Side-chain swaps in a minibinder against CheW

The target was the purine-binding chemotaxis protein CheW from Halanaerobium.

Target sequence: MSKDNNDLSRKQYITFSLGQERYGIELNEGKEILLPPEITRVPNTPDYVKGVINLRGGVITILDFKDILGIEKNKNDGYKKEENRIIITTIGNITSGFMVDQMQGILTLAGEDIEKENKNEMKSEFIKGIYTEANNVIPIIDLKRLISSRKEAI

Starting binder sequence: NEEEDEEFYELVSQNLLKIHVEAVAPGSLSEKEVRKRVKKIRKVVERYLEEHGSEIAKIIIQKLDKILEIVKAKGGSLNENDIYNIYQYFNQ

Predicted structure:
């Protein structure tokens, strides 16, 4: 009998920085990484909507994780602009882009490595779990919940 | 069948995305490591082609060979922009 189950027992996560902290999303939620093109602003949208881009003929809404997660924005305190990336994601049939400060690599984690989000300690309703490595806390974003709550803006 | 081919294409795409993420993160992958991982993916696609005779697998092999050509031409000077252009090429 195999020691490990299939992909359900271990998952891979794309990690990145938002301000001074590292976050993750599931690898299978990501589609590609872009150098940020010019983003076209859309009037009368919520603050978390950065605008739209054209990617190979498709119009994709670009969202700001920091605004959605309530992370303090400090343009002069973070990473250089040339380190910014857009992660293109697909949840169901909805494709969105998310601006991140710096890509931080891949983590491979088993379910038991991730603590379930405790509402007493959570910073956002869009965090579904936390991985702790030494003294570094890495929240895992619940993209399904995030996209569901933001459908009207997308 | 087409559904299996689409699932296989997505699997390849996901593995290339993983390489892209790791190549642009701090402590980035060397050109040699990128080449090694792309060759490993190519072997998996060759096996799929042998089992299914898939036209999609033939297309993927052509794209991977072009990626390997680009990586080899850069030698030890592969920078982040080169890696980005490689994975943009695969996604077009």
């Amino acid at each position: 009998m195999s020691k490990d189950n299939n992909d359900l027992s271990r998952k891979q996560y794309i990690t990145f920085s938002l301000g001074q902290e590292r976050y993750g999303i599931e690898l299978n939620e990501g589609k590609e990484i872009l150098l940020p093109p010019e983003i076209t602003r859309v009037p009368n949208t919520p603050d978390y909507v950065k605008g739209v881009i054209n990617l190979r003929g498709g119009v994709i809404t670009i969202l700001d994780f920091k605004d959605i997660l309530g992370i303090e924005k400090n343009k002069n305190d973070g990473y250089k602009k040339e380190e910014n990336r857009i992660i293109i994601t697909t949840i169901g049939n909805i494709t969105s882009g998310f601006m991140v400060d710096q890509m931080q690599g891949i983590l491979t984690l088993a379910g038991e490595d991730i603590e379930k989000e405790n509402k007493n300690e959570m910073k956002s309703e869009f965090i579904k779990g936390i991985y702790t490595e030494a003294n570094n806390v890495i929240p895992i974003i619940d993209l399904k919940r995030l996209i569901s709550s933001r459908k009207e803006a997308i | 069948n087409e559904e299996e081919d689409e699932e296989f294409y997505e699997l390849v795409s996901q593995n290339l995305l993983k390489i892209h993420v790791e190549a642009v993160a701090p402590g980035s992958l060397s050109e040699k490591e990128v080449r090694k991982r792309v060759k490993k993916i190519r072997k998996v696609v060759e096996r799929y082609l042998e089992e299914h005779g898939s036209e999609i697998a033939k297309i993927i092999i052509q794209k991977l060979d072009k990626i390997l050509e680009i990586v080899k031409a850069k030698g030890g000077s592969l920078n982040e922009n080169d890696i980005y252009n490689i994975y943009q090429y695969f996604n077009q």

Every structure described here, and every gain, loss or lack of change, was estimated by computation rather than measured.

1. The mutant Gln14Glu/Asn81His/Gln92Ile performed about as well in silico as the starting binder, which remained the parent, the best design so far and the basis for further swaps. Binder position 14, in helix 1, shifted its contact from target Asn28 to Leu27, while positions 81 and 92 lost glancing contacts with target Leu35 and Arg56. None of the original amide side chains appeared essential.

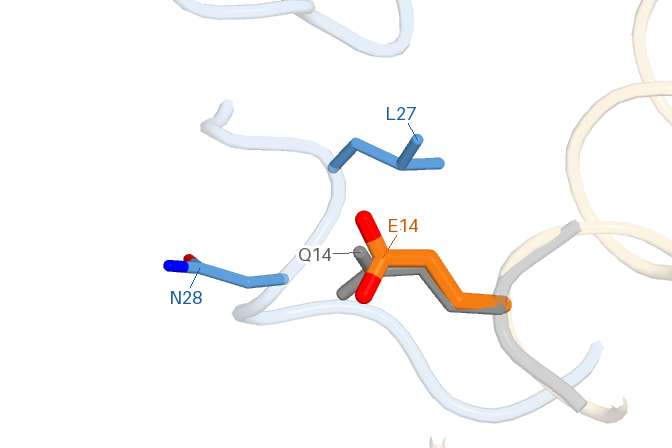
Gln14Glu beside target Leu27 and Asn28, with the old side chain in gray, the new one in orange and target residues in blue. Throughout, dashed lines are the polar contacts of just the one model drawn; the text goes by what most predictions agree on, which may be fewer bonds.

2. Gln14Phe/Ala25Trp/Gln88Arg underperformed the parent by a wide margin in silico and was discarded. In the parent, Gln14 lay against target Asn28, the loop residue Ala25 rested on target Gln104, and Gln88 grazed target Glu32, Leu34 and Arg56. The mutant could not be placed reliably on CheW, so no contacts were available to show which of the bulkier side chains was responsible.

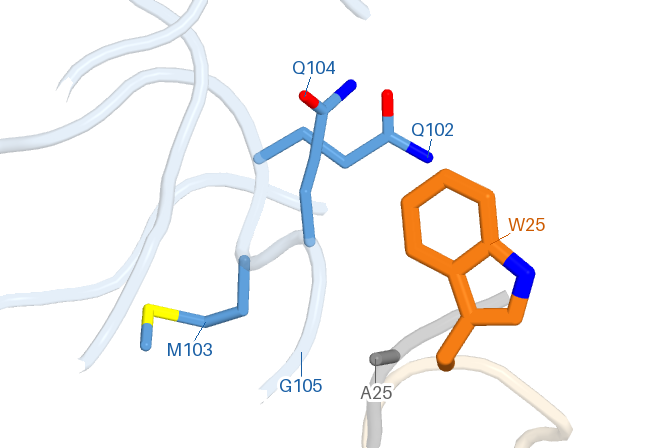
Ala25Trp with target Gln102, Met103, Gln104 and Gly105.

3. Val21Leu/Glu22Asn/Ala25Val was predicted to destabilize the complex greatly, and the parent was kept. Binder Val21 had nestled among target Ile14, Ile33, Met103, Gly105 and Ile106, whereas leucine reached only Ile14 and Ile106. The new residues at 22 and 25 merely brushed their target partners, Ile106 and Gln104. The hydrophobic patch may suit compact valine better than the longer leucine, although the accompanying swaps could share the blame.

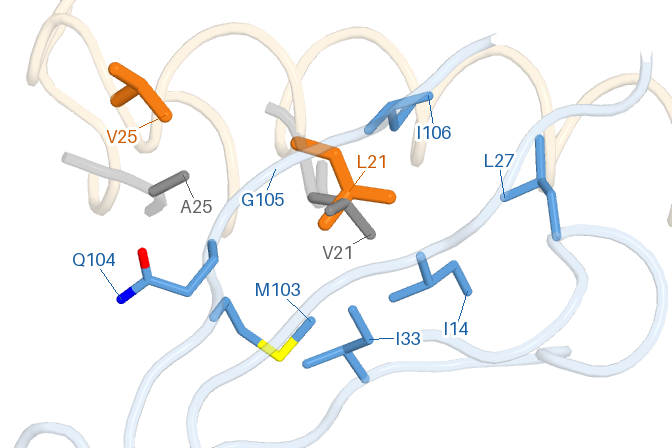
Val21Leu and Ala25Val with target residues including Ile14, Ile33, Met103, Gln104 and Ile106.

4. Ser13Arg/Asn15Asp/Val44Ala outperformed the parent in silico and replaced it. None of the old side chains had been in steady contact with CheW. Arg13 now hydrogen-bonded to the backbone of target Gly30 and Lys31, Asp15 bonded to the backbone of target Ser2, and Ala44 in helix 2 met target Met1. Arginine can reach carbonyl oxygens too distant for serine, and aspartate readily accepts bonds from backbone amides. Together the additions apparently outweighed the loss of a salt bridge between binder Glu10 and target Lys31.

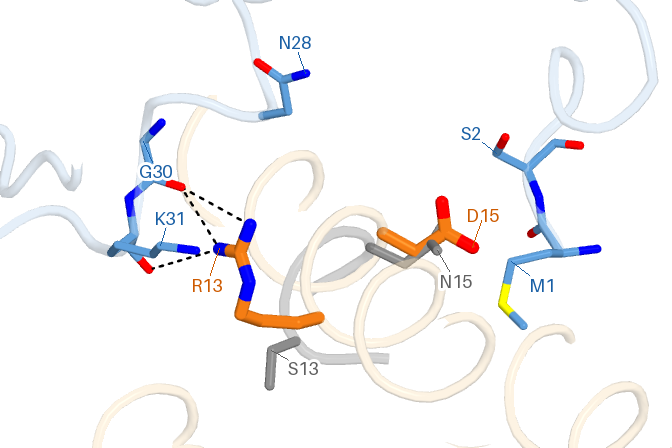
Ser13Arg and Asn15Asp with target Met1, Ser2, Asn28, Gly30 and Lys31.

5. The paired swaps Ala23Val/Val24Ile were predicted to stabilize the complex, and both were carried forward. At the end of helix 1, Ile24 kept valine's contact with target Met103 and also reached target Arg85, while position 23 stayed out of the interface. Elsewhere, binder Glu10 recovered its salt bridge and Glu22 gained a hydrogen bond to the backbone of target Ile106. Isoleucine's extra carbon plausibly improved the packing, but an indirect contribution from Val23 could not be excluded.

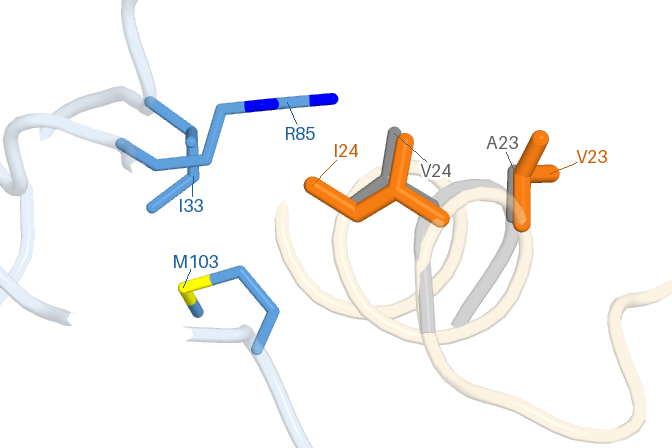
Val24Ile and Ala23Val with target Ile33, Arg85 and Met103.

6. With Leu17Ala alone, the binder severely underperformed in silico, and the swap was dropped. From helix 1, Leu17 had spanned target Leu27, Gly30, Lys31, Glu32 and Ile33, but alanine held none of them steadily. Binder Val21, a helical turn away, also lost touch with target Ile33 and Met103. The leucine therefore seemed both to cover nonpolar surface and to seat the helix, tasks for which a methyl group was probably too short.

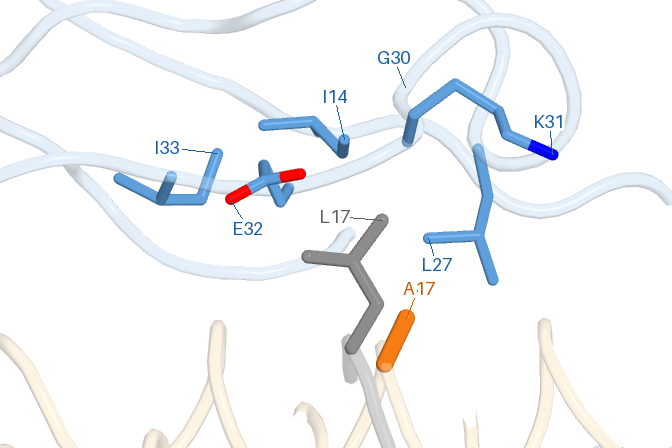
Leu17Ala with target Ile14, Leu27 and the stretch from Gly30 to Ile33.

7. Lys40Arg left the predicted stability essentially unchanged, so the parent stood. Neither side chain at this helix 2 position engaged the target steadily, and the swap preserved the positive charge. A contact regained between binder Val21 and target Ile14 brought no evident benefit.

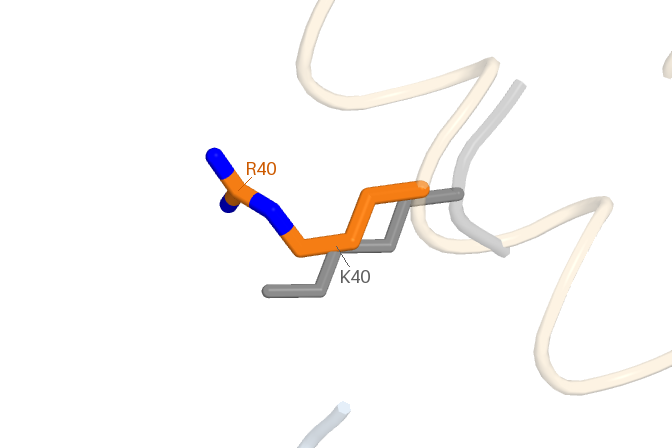
Lys40Arg, with no target residue near enough to be drawn.

8. Glu80Trp/Tyr84Ile, in helix 4, was predicted to destabilize the complex and was not retained. Binder Glu80 had formed a salt bridge with target Arg85, whereas tryptophan simply lay against that arginine and target Leu35. Ile84 kept tyrosine's contact with target Leu35 but lost Leu34. Aromatic packing may have been a poor substitute for the charge pair, though the smaller residue at 84 offered another explanation.

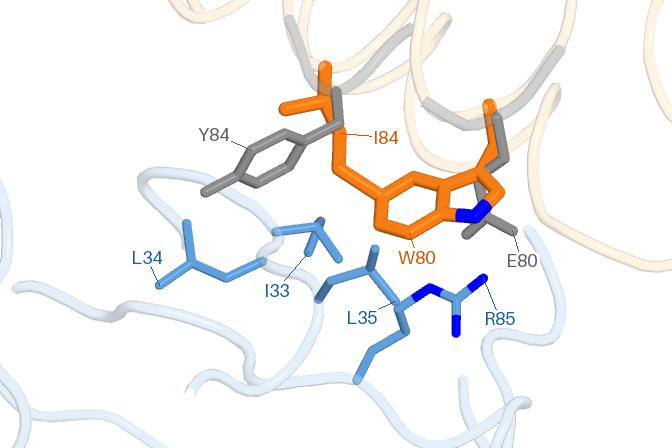
Tyr84Ile and Glu80Trp with target Ile33, Leu34, Leu35 and Arg85.

9. The mutant Leu17Ile/Glu80Lys/Gln88Arg underperformed in silico and was set aside. Isoleucine, which branches closer to the backbone than leucine, still touched target Lys31 through Ile33 but missed Leu27 and Gly30. Lys80 paired with target Glu83 in place of the bridge to Arg85, and Arg88 lost the hydrogen bond that glutamine had made to target Arg56. Poorer packing and positive charges introduced near target arginines were both plausible causes.

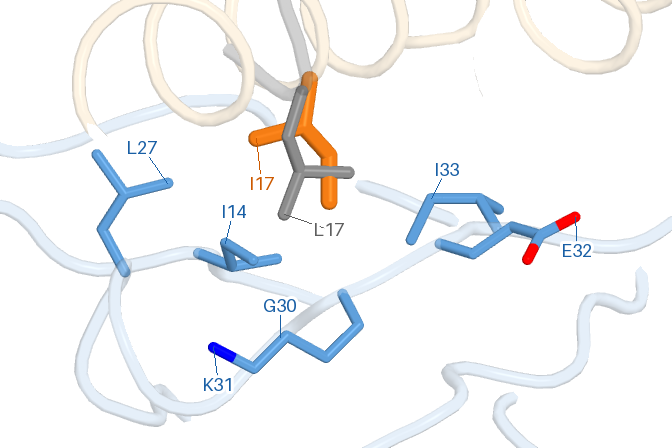
Leu17Ile with target Ile14, Leu27, Gly30, Lys31, Glu32 and Ile33.

10. For Glu22Tyr, the prediction was a destabilized complex, and glutamate stayed. Both side chains leaned on target Ile106, but only glutamate hydrogen-bonded to its backbone. This isolated swap suggested that a flexible hydrogen-bond acceptor suited that part of the target strand better than a bulky aromatic ring.

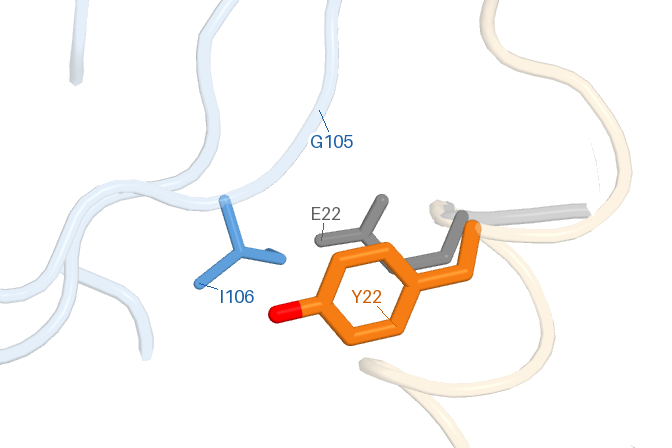
Glu22Tyr with target Gly105 and Ile106.

11. His20Phe/Glu22Phe/Glu80Ile greatly underperformed the parent in silico and went no further. In the parent, His20 lay on target Ile33, Glu22 bonded to the backbone of target Ile106, and Glu80 paired with target Arg85. The mutant yielded no dependable binding arrangement. Its nonpolar side chains could supply neither the hydrogen bond nor the salt bridge, which may have contributed to the decline.

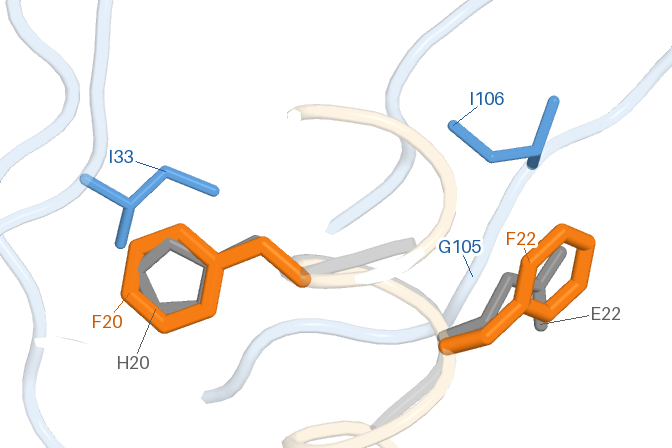
Glu22Phe and His20Phe with target Ile33, Gly105 and Ile106.

12. Lys18Glu/Glu80Trp was predicted to be strongly destabilizing and was rejected. Glu18 kept lysine's hydrogen bond to target Gln12 and its contact with Ile106, but no longer reached target Leu27. Trp80 again traded the salt bridge for packing against target Leu35 and Arg85. The steeper fall than in mutant 8 hinted that lysine's length or charge mattered, although neither swap was tested alone.

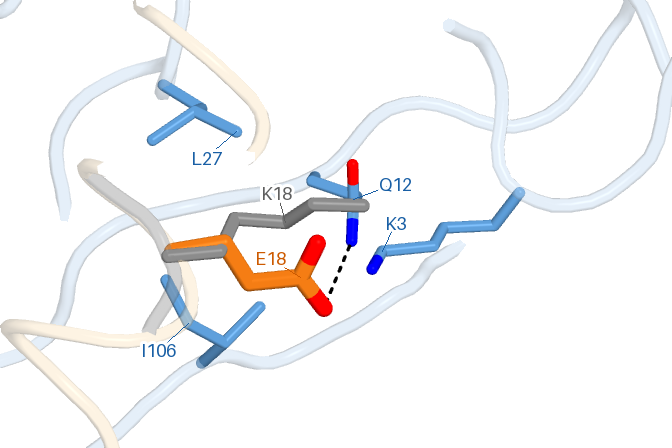
Lys18Glu with target Lys3, Gln12, Leu27 and Ile106.

13. Gln14Asn/His20Lys/Val21Arg underperformed drastically in silico, leaving the parent in place. Binder Gln14 had touched target Leu27 and Asn28, His20 had covered target Ile33, and Val21 had sat among target Ile33, Met103, Gly105 and Ile106. No trustworthy placement emerged for the mutant. Burying a long, charged arginine in the valine's nonpolar site would probably be costly, but its effect could not be separated from those of the other swaps.

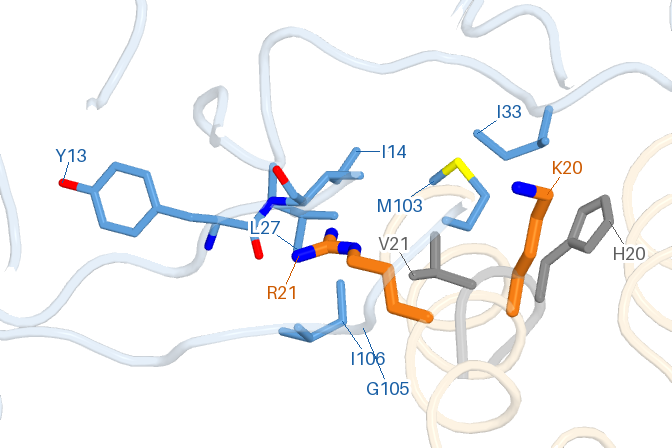
Val21Arg and His20Lys laid onto the parent's pose, with target residues including Ile14, Ile33, Met103 and Ile106.

14. Ala25Pro was predicted to stabilize the complex, and this mutant became the parent. In the loop after helix 1, proline gave up alanine's contact with target Gln104 and only skimmed Met103. Binder Val21 regained target Ile14, and Tyr84 formed a hydrogen bond to target Glu32. Against that, binder Leu17 and Pro26 lost target Ile33 and Gln102, respectively, and Glu22 lost its backbone hydrogen bond. These mixed changes did not clearly explain the gain; proline's ring may have stiffened the loop in a favorable shape.

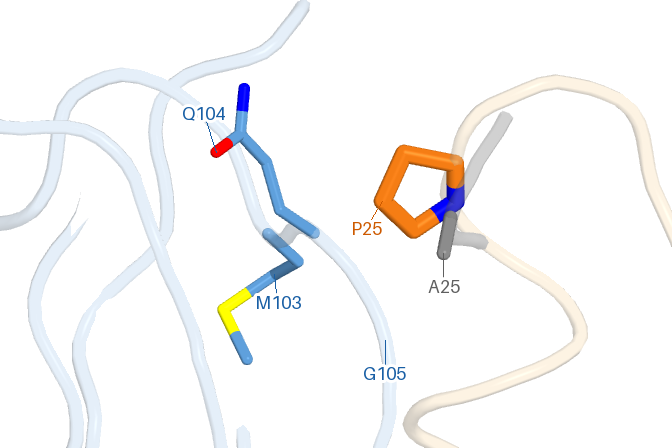
Ala25Pro with target Met103, Gln104 and Gly105.

15. Made in the new parent, Lys40Arg was again about neutral in silico and was not adopted. Position 40 still had no steady partner on CheW, and a lost contact between binder Leu17 and target Glu32 carried no apparent cost.

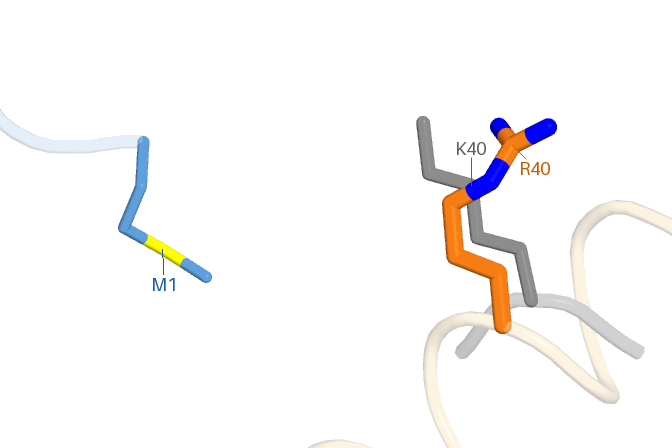
Lys40Arg with target Met1.

The best design overall was mutant 14, which carried Ser13Arg/Asn15Asp/Ala23Val/Val24Ile/Ala25Pro/Val44Ala. It far outperformed the starting binder in silico, and its interface was predicted with confidence.

Final binder sequence: NEEEDEEFYELVRQDLLKIHVEVIPPGSLSEKEVRKRVKKIRKAVERYLEEHGSEIAKIIIQKLDKILEIVKAKGGSLNENDIYNIYQYFNQ

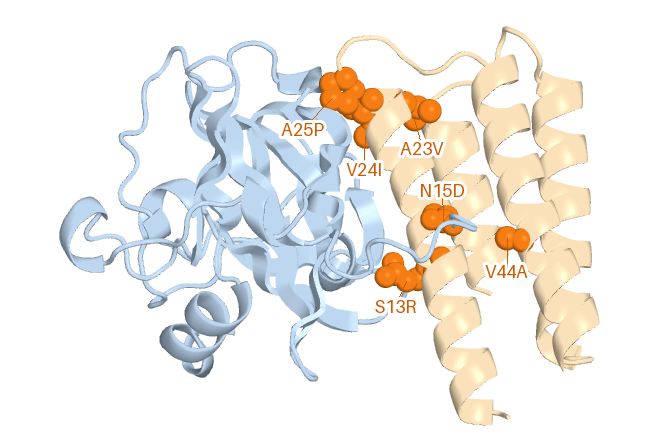
The whole final complex, with CheW in pale blue, the binder in pale orange and side chains that differ from the start as orange spheres.

The predictions favored a binder whose helix 1 laid closely fitted aliphatic side chains on CheW: leucine at 17 against target Leu27 and Gly30 through Glu32, valine at 21 among target Ile14, Ile33, Met103 and Ile106, and isoleucine at 24 against target Met103 and Arg85, followed by proline at 25. Around that core they favored polar side chains, with Arg13 and Asp15 bonding to target backbone, Lys18 and Glu22 beside target Ile106, and Glu80 paired with target Arg85. Helix 4 also supplied Tyr84 and Gln88 as hydrogen-bond partners for target Glu32 and Arg56, respectively. Single swaps supported the preferences at 17, 22 and 25, while the others rested on combined swaps and modelled contacts. The predictions disfavored trimming Leu17 or making position 22 aromatic, as well as every combination that enlarged Val21, reversed the charge at 18, placed arginine at 88 or removed the acid at 80.